Engineer: The target is the restriction endonuclease type IV Mrr domain-containing protein from Actinomycetes.
Target sequence: MLANYAPEGFWSFMRTHYQADFIVVDPKNYRKQVGKPEVLQVANYLTQHGTGLFGMIMTRVGADKSAEWTCREQWILHNKMIIILNDADVQQMLTAKGVGEEPSTVVRQAIEQFRLRI
Starting binder: SNLRRVVELPLPGGRKVYLHFYEEDDGKARIEVSDNEEGEGLRIILLFDEEDYDEDEIKNIAKEIAKLFVEEEEEEQ

Here is the predicted structure of the unmutated complex.
């Protein structure tokens, strides 16, 4: 009964609230941290009337402070939500999927933490 | 960008996704992932740095990402 209650799917929610008409994903296989240029590449691909305003960067090493600051600027100034996920985040998504839980919870939590720090 | 080809990729549980390969001018390979040939449903765009990945790596990563975002169909109650 209560266990079967679910709102609309997470990606439908993202389409409605972050104009995620497409989910843009940039998987990085770099041995170094993601920096400002990598965030700006994704941001340039996000368009309100095309791909939408939501993107993710999946990184092995993580992001430096310049990348984090750039993500905040894109959100505040251009309404583009760009979330950076590291290997631990991706592993958490895989683990959730493997046990029948929703991997999107990881993304939701990342967005919430991002917004709390703005 | 120019569509180069479409590759069908099976997922666990008998599901499948379609990878639409596009060539970009900026050194990126763009792959659109959909769960039907008409492009309705799952809509993911993957951006790969062409110099960092070969095609087999791209397919494997696209499969793993698709598995994370393809939602299970739930039976109606």
């Amino acid at each position: 009964m209560l266990a079967n209650y679910a709102p609309e799917g997470f990606w439908s929610f993202m389409r409605t609230h972050y104009q995620a008409d497409f989910i843009v994903v940039d998987p990085k296989n770099y041995r170094k941290q993601v920096g400002k240029p990598e965030v700006l590449q994704v941001a340039n691909y996000l368009t309100q009337h095309g791909t939408g305003l939501f993107g993710m960067i999946m990184t092995r090493v993580g992001a430096d402070k310049s990348a984090e600051w750039t993500c905040r600027e894109q959100w505040i100034l251009h309404n583009k939500m760009i979330i950076i996920l590291n290997d631990a985040d991706v592993q958490q998504m895989l683990t959730a999927k493997g046990v029948g839980e929703e991997p999107s919870t990881v993304v939701r939590q990342a967005i919430e933490q991002f917004r709390l720090r703005i | 960008s120019n569509l180069r080809r479409v590759v069908e990729l099976p997922l666990p549980g008998g599901r499948k996704v379609y990878l639409h390969f596009y060539e970009e001018d900026d050194g990126k390979a763009r792959i659109e992932v959909s769960d039907n040939e008409e492009g309705e449903g799952l809509r993911i765009i993957l951006l790969f740095d062409e110099e960092d990945y070969d095609e087999d790596e791209i397919k494997n990563i696209a499969k793993e990402i698709a598995k994370l975002f393809v939602e299970e169909e739930e039976e109606e109650q």
Nothing here has been tested for binding; the structures and the effects of every substitution are computed predictions. Each mutant is compared with the working design, the best so far. What does Y53Q + E64D change?

Analyst: Tyr53 sits in a binder loop, where its side chain hydrogen-bonds to the backbone of the target's Pro27 and Asn29 and rests against Asn29. Glu64, on the helix, only grazes the target's Leu94. The double mutant is predicted to destabilize the complex, so the working design stays. The model gives no reliable placement for it, so new contacts can't be read. Losing the aromatic ring at 53 may matter.

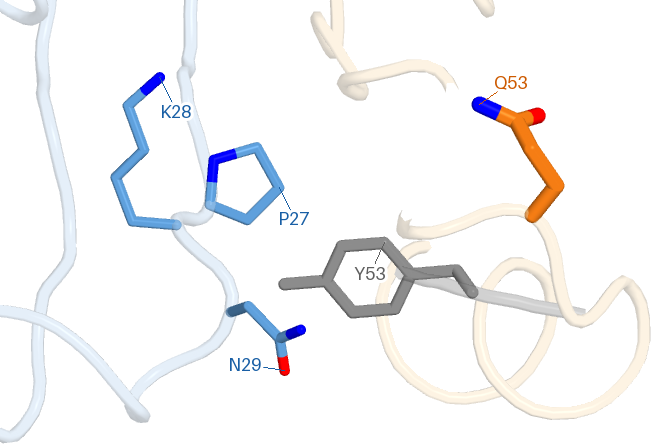
Y53Q, with the old side chain in gray, the new one in orange and the target's Pro27, Lys28 and Asn29 in blue. In every panel, a dashed line is a polar contact in that particular model; the text follows the consensus of the predictions, so the two can differ.

Engineer: Next is I45V + L47F, in the binder's fourth strand. What do those residues do beforehand?

Analyst: Ile45 packs against the target's Phe22, Val24 and Thr51, and Leu47 against Val24 and Tyr45. Both also pair through their backbones with the target, Ile45 with Ile23 and Val25, Leu47 with Val25. Together the substitutions are expected to reduce affinity sharply, and they are dropped. Again no trustworthy pose emerges. One side chain shrinks while the other grows, which may upset a close fit.

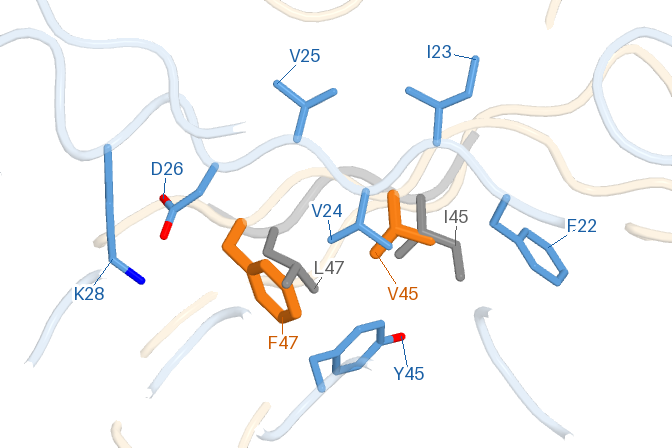
I45V and L47F beside target residues Phe22, Ile23, Val24, Val25, Asp26, Lys28 and Tyr45.

Engineer: What about adding two aromatics in loops, G41W + D52F?

Analyst: Neither Gly41 nor Asp52 has a lasting contact with the target. The mutant is predicted to leave stability about where it was, so the working design is kept. Trp41 now packs on the target's Tyr5 and Phe52 on Tyr30. Elsewhere, Phe69 gains Ile23 but leaves Met58 and Met93, and Glu71 leaves Trp11. The gains and losses may roughly cancel.

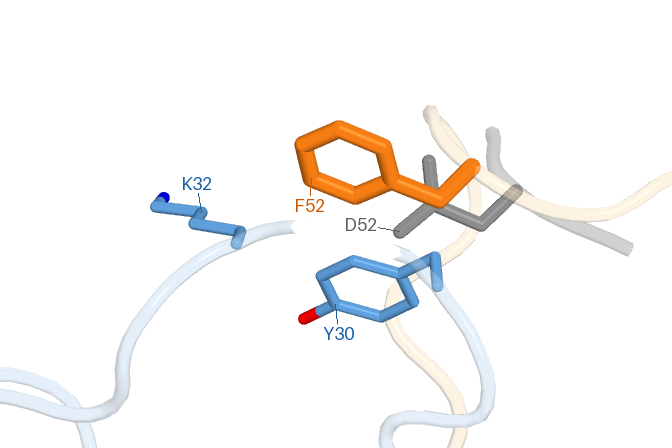
D52F near the target's Tyr30 and Lys32.

Engineer: R30Q + I45K puts a charge at position 45. What is at stake?

Analyst: Arg30, on strand 3, hardly meets the target's Tyr45. Ile45 is the residue packed on Phe22, Val24 and Thr51. This mutant is predicted to destabilize the complex strongly and goes no further. Its pose is too uncertain to show new contacts, but a charged lysine is probably a poor match for that largely nonpolar patch.

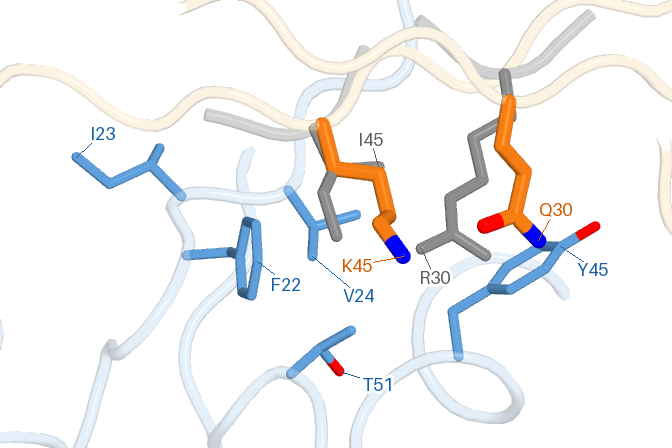
I45K and R30Q with the target's Phe22, Ile23, Val24, Tyr45 and Thr51.

Engineer: And the triple mutant L47P + Y53F + I65L?

Analyst: Leu47 packs on the target's Val24 and Tyr45 and pairs with Val25, Tyr53 contacts Pro27 and Asn29, and Ile65, on the helix, packs on Met58. The combination is expected to reduce affinity by a wide margin, leaving the working design as it was. No dependable pose is available. Proline generally fits badly within a strand, so L47P is the likeliest culprit, though nothing here isolates it.

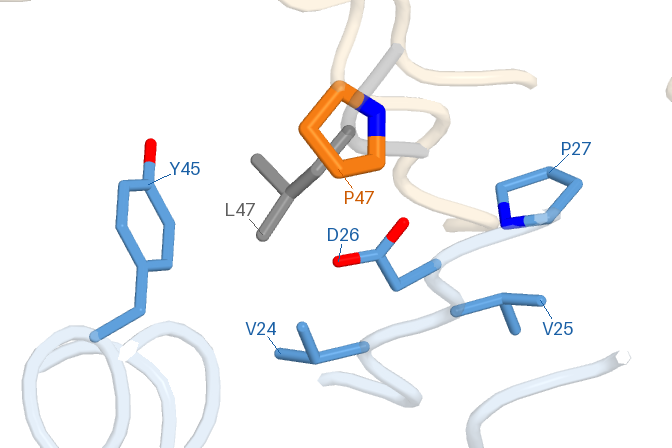
L47P laid onto the earlier design's pose, with the target's Val24, Val25, Asp26, Pro27 and Tyr45.

Engineer: Y53F comes up again, this time as Y53F + K67L. What does Lys67 do?

Analyst: Lys67 lies on the helix, and its backbone hydrogen-bonds to the target's Lys97. Tyr53 has the loop contacts already described. This pair is predicted to stabilize the complex, and both substitutions enter the working design. Phe53 still packs on Asn29 without the tyrosine's hydrogen bonds, and Leu67 keeps the backbone bond. Phe69 loses Met58. Taking a positive charge away from near Lys97 may help, but the two effects can't be separated.

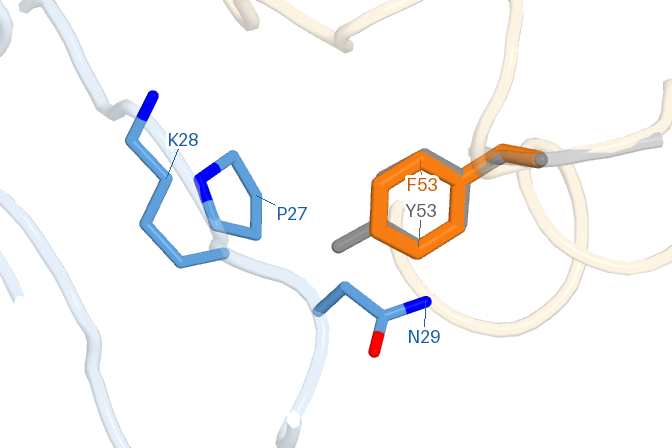
Y53F beside the target's Pro27, Lys28 and Asn29.

Engineer: With Phe53 and Leu67 in place, what does L42P + I65L do?

Analyst: Leu42, in the loop before strand 4, packs on the target's Trp11; Ile65 packs on Met58. The mutant is expected to reduce affinity, so neither change is kept. The binder shifts: Pro42 meets Tyr5 and Leu65 meets Val25. Ile45, Leu46 and Phe53 pick up contacts with Tyr45, Pro27 and Pro27 respectively, while Ile44 leaves Trp11 and Phe69 leaves Phe10. Lost packing around Trp11 may outweigh the gains.

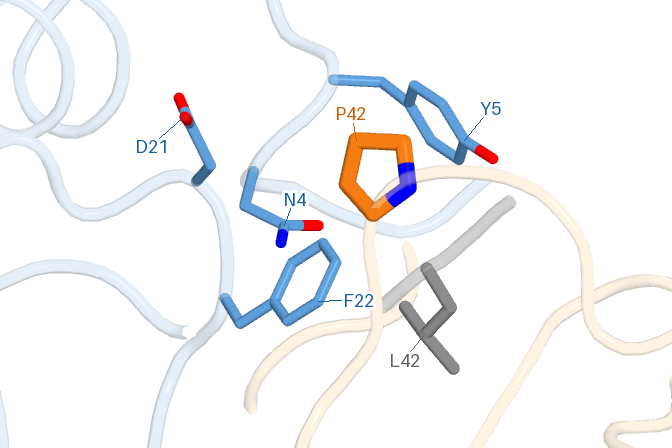
L42P, with the old binder laid onto the new pose, near the target's Asn4, Tyr5, Asp21 and Phe22.

Engineer: Now three helix positions: I65V + L67K + F69E.

Analyst: Phe69 is the most buried-looking of these, packed among the target's Phe10, Trp11, Met56, Met93 and Val107, with a backbone hydrogen bond to Trp11. Ile65 touches Met58, and Leu67 holds Lys97 through its backbone. The mutant is predicted to destabilize the complex severely and is set aside. No clear pose results. A negatively charged glutamate likely suits that greasy pocket poorly.

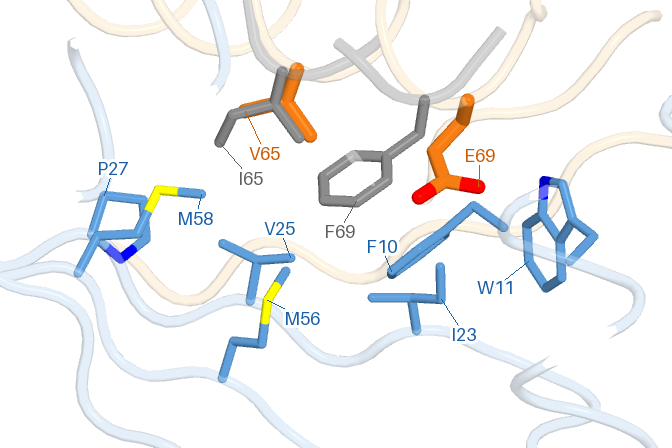
F69E and I65V with the target's Phe10, Trp11, Ile23, Val25, Pro27, Met56 and Met58.

Engineer: E24D + R30D touches the binder's edge. Do these residues contact much?

Analyst: Very little. Glu24 on strand 2 and Arg30 on strand 3 each come only marginally near the target's Tyr45. Even so, the pair is expected to reduce affinity greatly, and the working design stands. With no reliable pose and so few contacts at the outset, the interface doesn't explain the size of the effect.

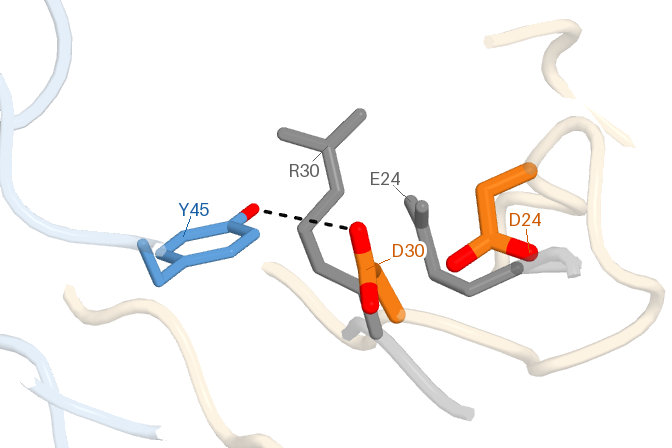
R30D and E24D near the target's Tyr45.

Engineer: What if two leucines become phenylalanine, L47F + L68F?

Analyst: Leu47 packs on the target's Val24, Asp26 and Tyr45 and pairs with Val25; Leu68, on the helix, packs on Met93, Leu94 and Pro103. A large loss of stability is predicted, so both leucines stay. Yet most contacts survive: Phe47 gives up only Asp26, and Phe68 keeps all three neighbors. Ile44 loses Trp11 and Phe69 loses Phe10. The bulkier rings may crowd the site, but the contacts alone don't account for so big a drop.

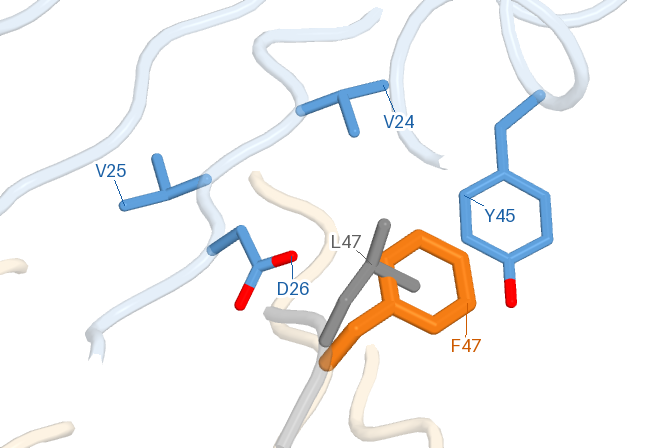
L47F with the target's Val24, Val25, Asp26 and Tyr45.

Engineer: Then the opposite direction at 47: L47A + F48Y.

Analyst: Phe48, next along the strand, packs on the target's Pro27. This mutant too is expected to reduce affinity heavily, and it isn't adopted. Ala47 keeps its backbone bond to Val25 and touches Tyr45 but no longer Val24 or Asp26, while Tyr48 stays on Pro27. The pose moves: Phe53 reaches Pro27 and Ile65 reaches Val25, but Ile44 loses Trp11, and Phe69 loses Phe10 and its bond to Trp11. Alanine is probably too small to fill the space.

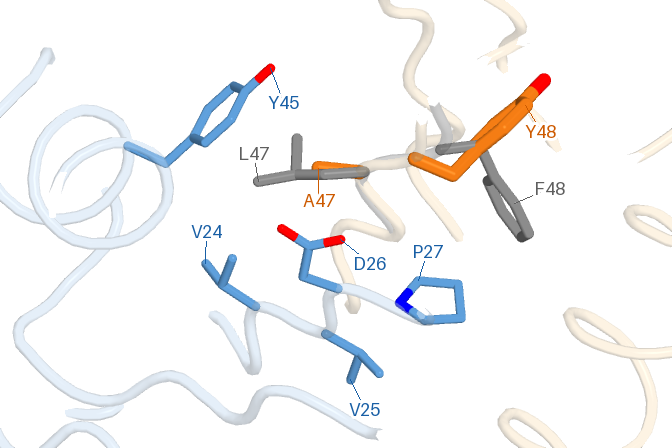
L47A and F48Y with the target's Val24, Val25, Asp26, Pro27 and Tyr45.

Engineer: How does E24D + K28Q fare, given what Lys28 touches?

Analyst: The binder's Lys28, on strand 3, forms a salt bridge with the target's Asp26 and packs on Gln41, though it also sits near the target's own Lys28. The mutant is predicted to destabilize the complex, and the working design is unchanged. Asp24 now hydrogen-bonds to Tyr45; Gln28 bonds to Gln41 and packs on Tyr45. Three other residues gain packing, but Leu67 and Phe69 lose their backbone bonds to Lys97 and Trp11. Neutral glutamine can't replace the salt bridge, which may contribute.

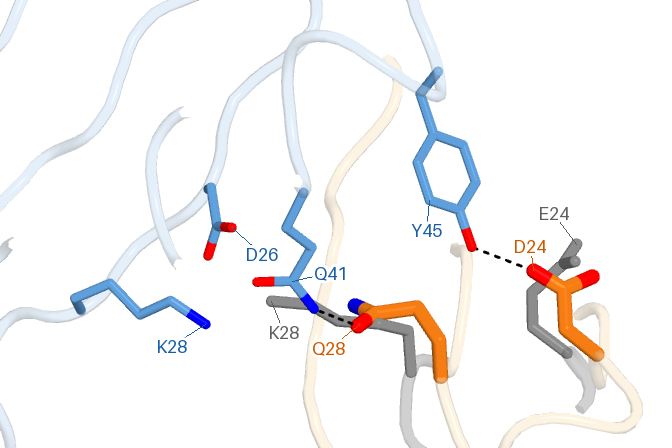
K28Q and E24D with the target's Asp26, Lys28, Gln41 and Tyr45.

Engineer: L46F + D52Q combines a strand and a loop position. What is there to lose?

Analyst: Leu46 packs on the target's Val25. Asp52 now packs on Asn29 and forms a salt bridge with Lys32. Together the substitutions are expected to reduce affinity, so they are left out. Phe46 touches Val25 and Pro27, and Gln52 gains hydrogen bonds to Asn29 and packing on Tyr30. Phe53 gains Pro27 and Lys28, but Ile61 leaves Pro27 and Glu71 leaves Trp11. Losing aspartate's charge opposite Lys32 may be the cost.

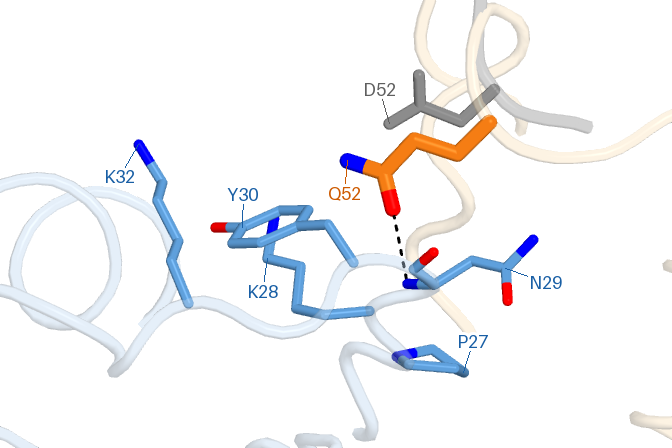
D52Q with the target's Pro27, Lys28, Asn29, Tyr30 and Lys32.

Engineer: And L42M + D49W?

Analyst: Asp49, at the end of strand 4, forms salt bridges with the target's Lys28 and Lys32, despite lying near Asp26. Leu42 packs on Trp11. The mutant is predicted to destabilize the complex and is not carried forward. In a shifted pose, Met42 reaches Asn4, Tyr5 and Ile23, and Trp49 packs on Gln41, Val42 and Tyr45. Glu50 picks up a salt bridge with the target's Lys28, but the binder's Lys28 loses Asp26. Tryptophan has no charge to offer the two lysines, a plausible reason for the loss.

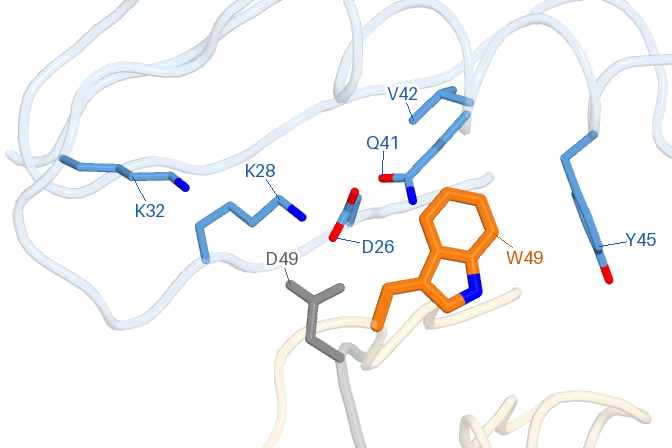
D49W with the target's Asp26, Lys28, Lys32, Gln41, Val42 and Tyr45.

Engineer: I58R + E71D looks modest on paper. What do those residues touch?

Analyst: Ile58, on the helix, has no lasting contact; Glu71, in the loop after it, packs on the target's Trp11. The pair is predicted to stabilize the complex by a large margin, and both substitutions join the working design. Arg58 still touches nothing, while Asp71 forms a salt bridge with Lys97. The binder resettles, with Leu42 on Phe22, Ile44 on Ile23 and Ile45 on Tyr45, though Lys28 gives up its bridge to Asp26. The new charge pairing may help, but neither change is isolated.

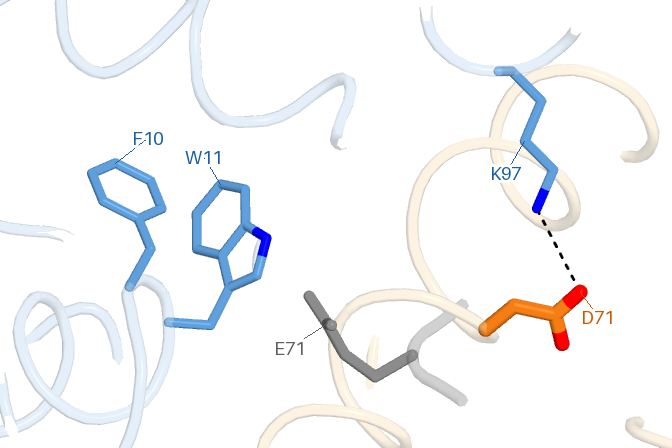
E71D with the target's Phe10, Trp11 and Lys97.

Engineer: On that new background, what about E64L + E72G + E75D?

Analyst: Glu72, in the tail loop, hydrogen-bonds to the target's Trp11 and Ser104 and packs on Glu102, Pro103 and Ser104, though Glu102 carries the same charge. Glu64 and Glu75 have no steady contact. The triple mutant is expected to reduce affinity, so all three glutamates remain. Leu64 gains Leu94, Asp75 gains nothing, and Gly72 scarcely meets the target. Glycine has no side chain to make those hydrogen bonds, which may explain the loss.

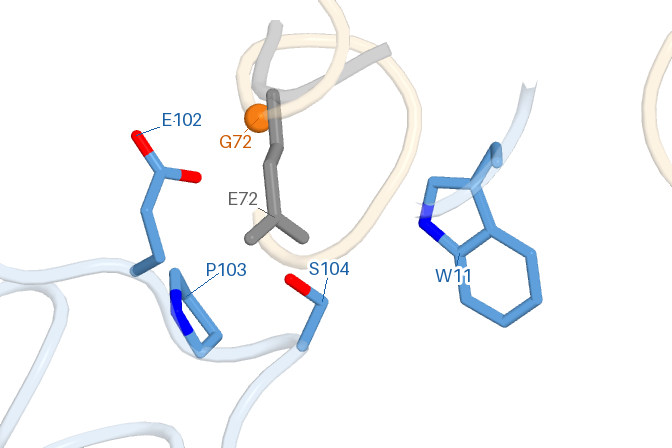
E72G with the target's Trp11, Glu102, Pro103 and Ser104.

Engineer: Can leucine replace isoleucine in the strand, as in I44L + I45L + D52Q?

Analyst: Ile44 packs on the target's Ile23, and Ile45 on Phe22, Val24, Tyr45 and Thr51. Asp52 bonds to Asn29 and pairs with Lys32. The mutant is predicted to destabilize the complex, and the working design holds. Leu44 adds Trp11, Leu45 loses only Tyr45, and Gln52 keeps a hydrogen bond to Asn29 but not the salt bridge. The pose shifts, and the binder's Lys28 regains Asp26 while Asp49 loses Lys32. Weaker charge pairing with Lys32 is one possible reason.

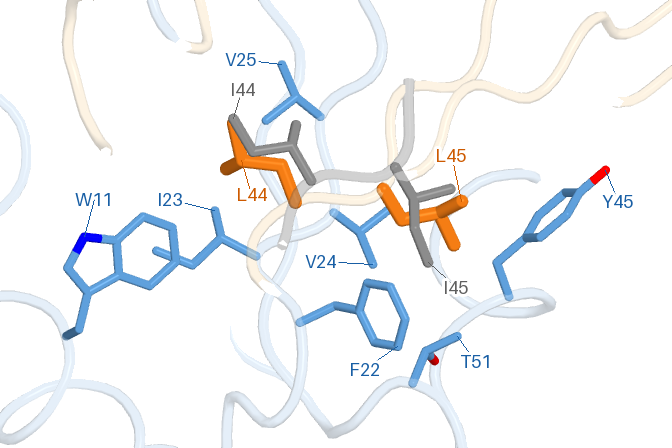
I45L and I44L with the target's Trp11, Phe22, Ile23, Val24, Val25, Tyr45 and Thr51.

Engineer: Next, E23D + L46V + I65M.

Analyst: Glu23, on strand 2, has no steady contact. Leu46 packs on the target's Val25, and Ile65 on Val25 and Met58. This mutant is expected to enhance affinity, and all three substitutions are kept. Val46 turns up against Pro27 instead, Met65 keeps both neighbors, and Asp23 still touches nothing. Leu47 gains Val24 and Phe69 gains Met58, though Phe69 loses Val107 and Glu72 its bond to Trp11. Methionine's flexible side chain may suit this nonpolar spot, but the three can't be told apart.

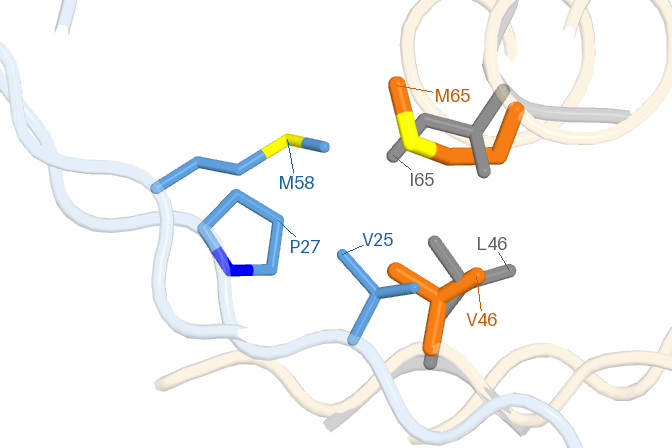
I65M and L46V with the target's Val25, Pro27 and Met58.

Engineer: And I45L + L47I, which trades the shapes of two neighbors?

Analyst: Ile45 packs on the target's Phe22, Val24 and Tyr45, and Leu47 on Val24 and Tyr45. The swap is predicted to destabilize the complex, so it is rejected. Both backbones stay paired, but Leu45 keeps only Val24 and Ile47 only Tyr45. The binder's Lys28 also ends up near the target's Lys28. The side chains are equally greasy and similar in size, so their shape probably matters here.

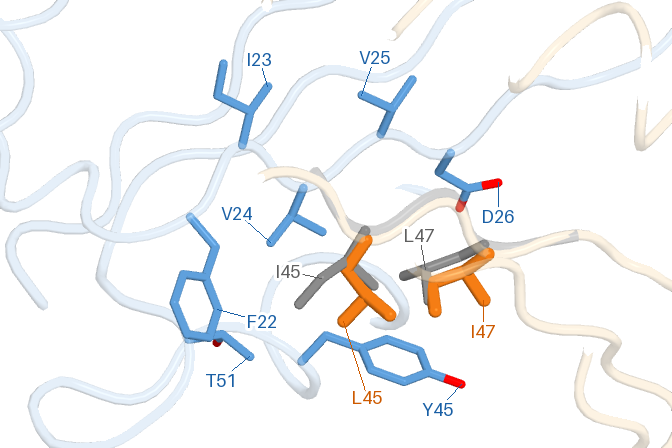
I45L and L47I with the target's Phe22, Ile23, Val24, Val25, Asp26, Tyr45 and Thr51.

Engineer: Which design is best overall, then?

Analyst: The one carrying Y53F, K67L, I58R, E71D, E23D, L46V and I65M. It is predicted to be far more stable in complex than the starting design, and its modelled interface is confident.
Final binder: SNLRRVVELPLPGGRKVYLHFYDEDDGKARIEVSDNEEGEGLRIIVLFDEEDFDEDERKNIAKEMALLFVDEEEEEQ

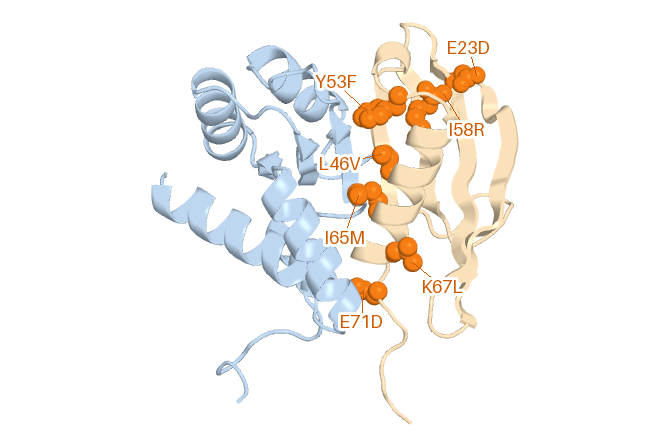
The whole final complex, with the target in pale blue, the binder in pale orange and the side chains that differ from the start as orange spheres.

Engineer: What does this target want from a binder?

Analyst: The predictions favor a strand paired with the target's Ile23 and Val25, with isoleucine at 45 and leucine at 47. Valine, lysine and leucine at 45, and phenylalanine, proline, alanine and isoleucine at 47, all appear only in losing mutants, though always alongside other changes. At 46, valine appears in a winning combination and phenylalanine in a losing one.

On the helix, keep nonpolar side chains: leucine at 68 against Met93, Leu94 and Pro103, and phenylalanine at 69 in the pocket around Trp11 and Met56. Avoid a charge at 69. Methionine at 65 and leucine at 67 come from winning combinations, so their own shares are unproven.

Around the target's Lys28 and Lys32, favor acids at 49 and 52. Tryptophan at 49 and glutamine at 52 occur only in losing mutants, while phenylalanine at 52 makes little difference in the starting design, where Asp52 has no steady contact. At 53, an aromatic ring looks suitable: phenylalanine joins one winning and one losing mutant, glutamine only a losing one. Aspartate at 71 may help near Lys97, and removing Glu72 looks unwise.

Finally, don't treat positions with few contacts as free to change. Substitutions at 24 and 30 appear only in losing mutants, for reasons the contacts don't reveal.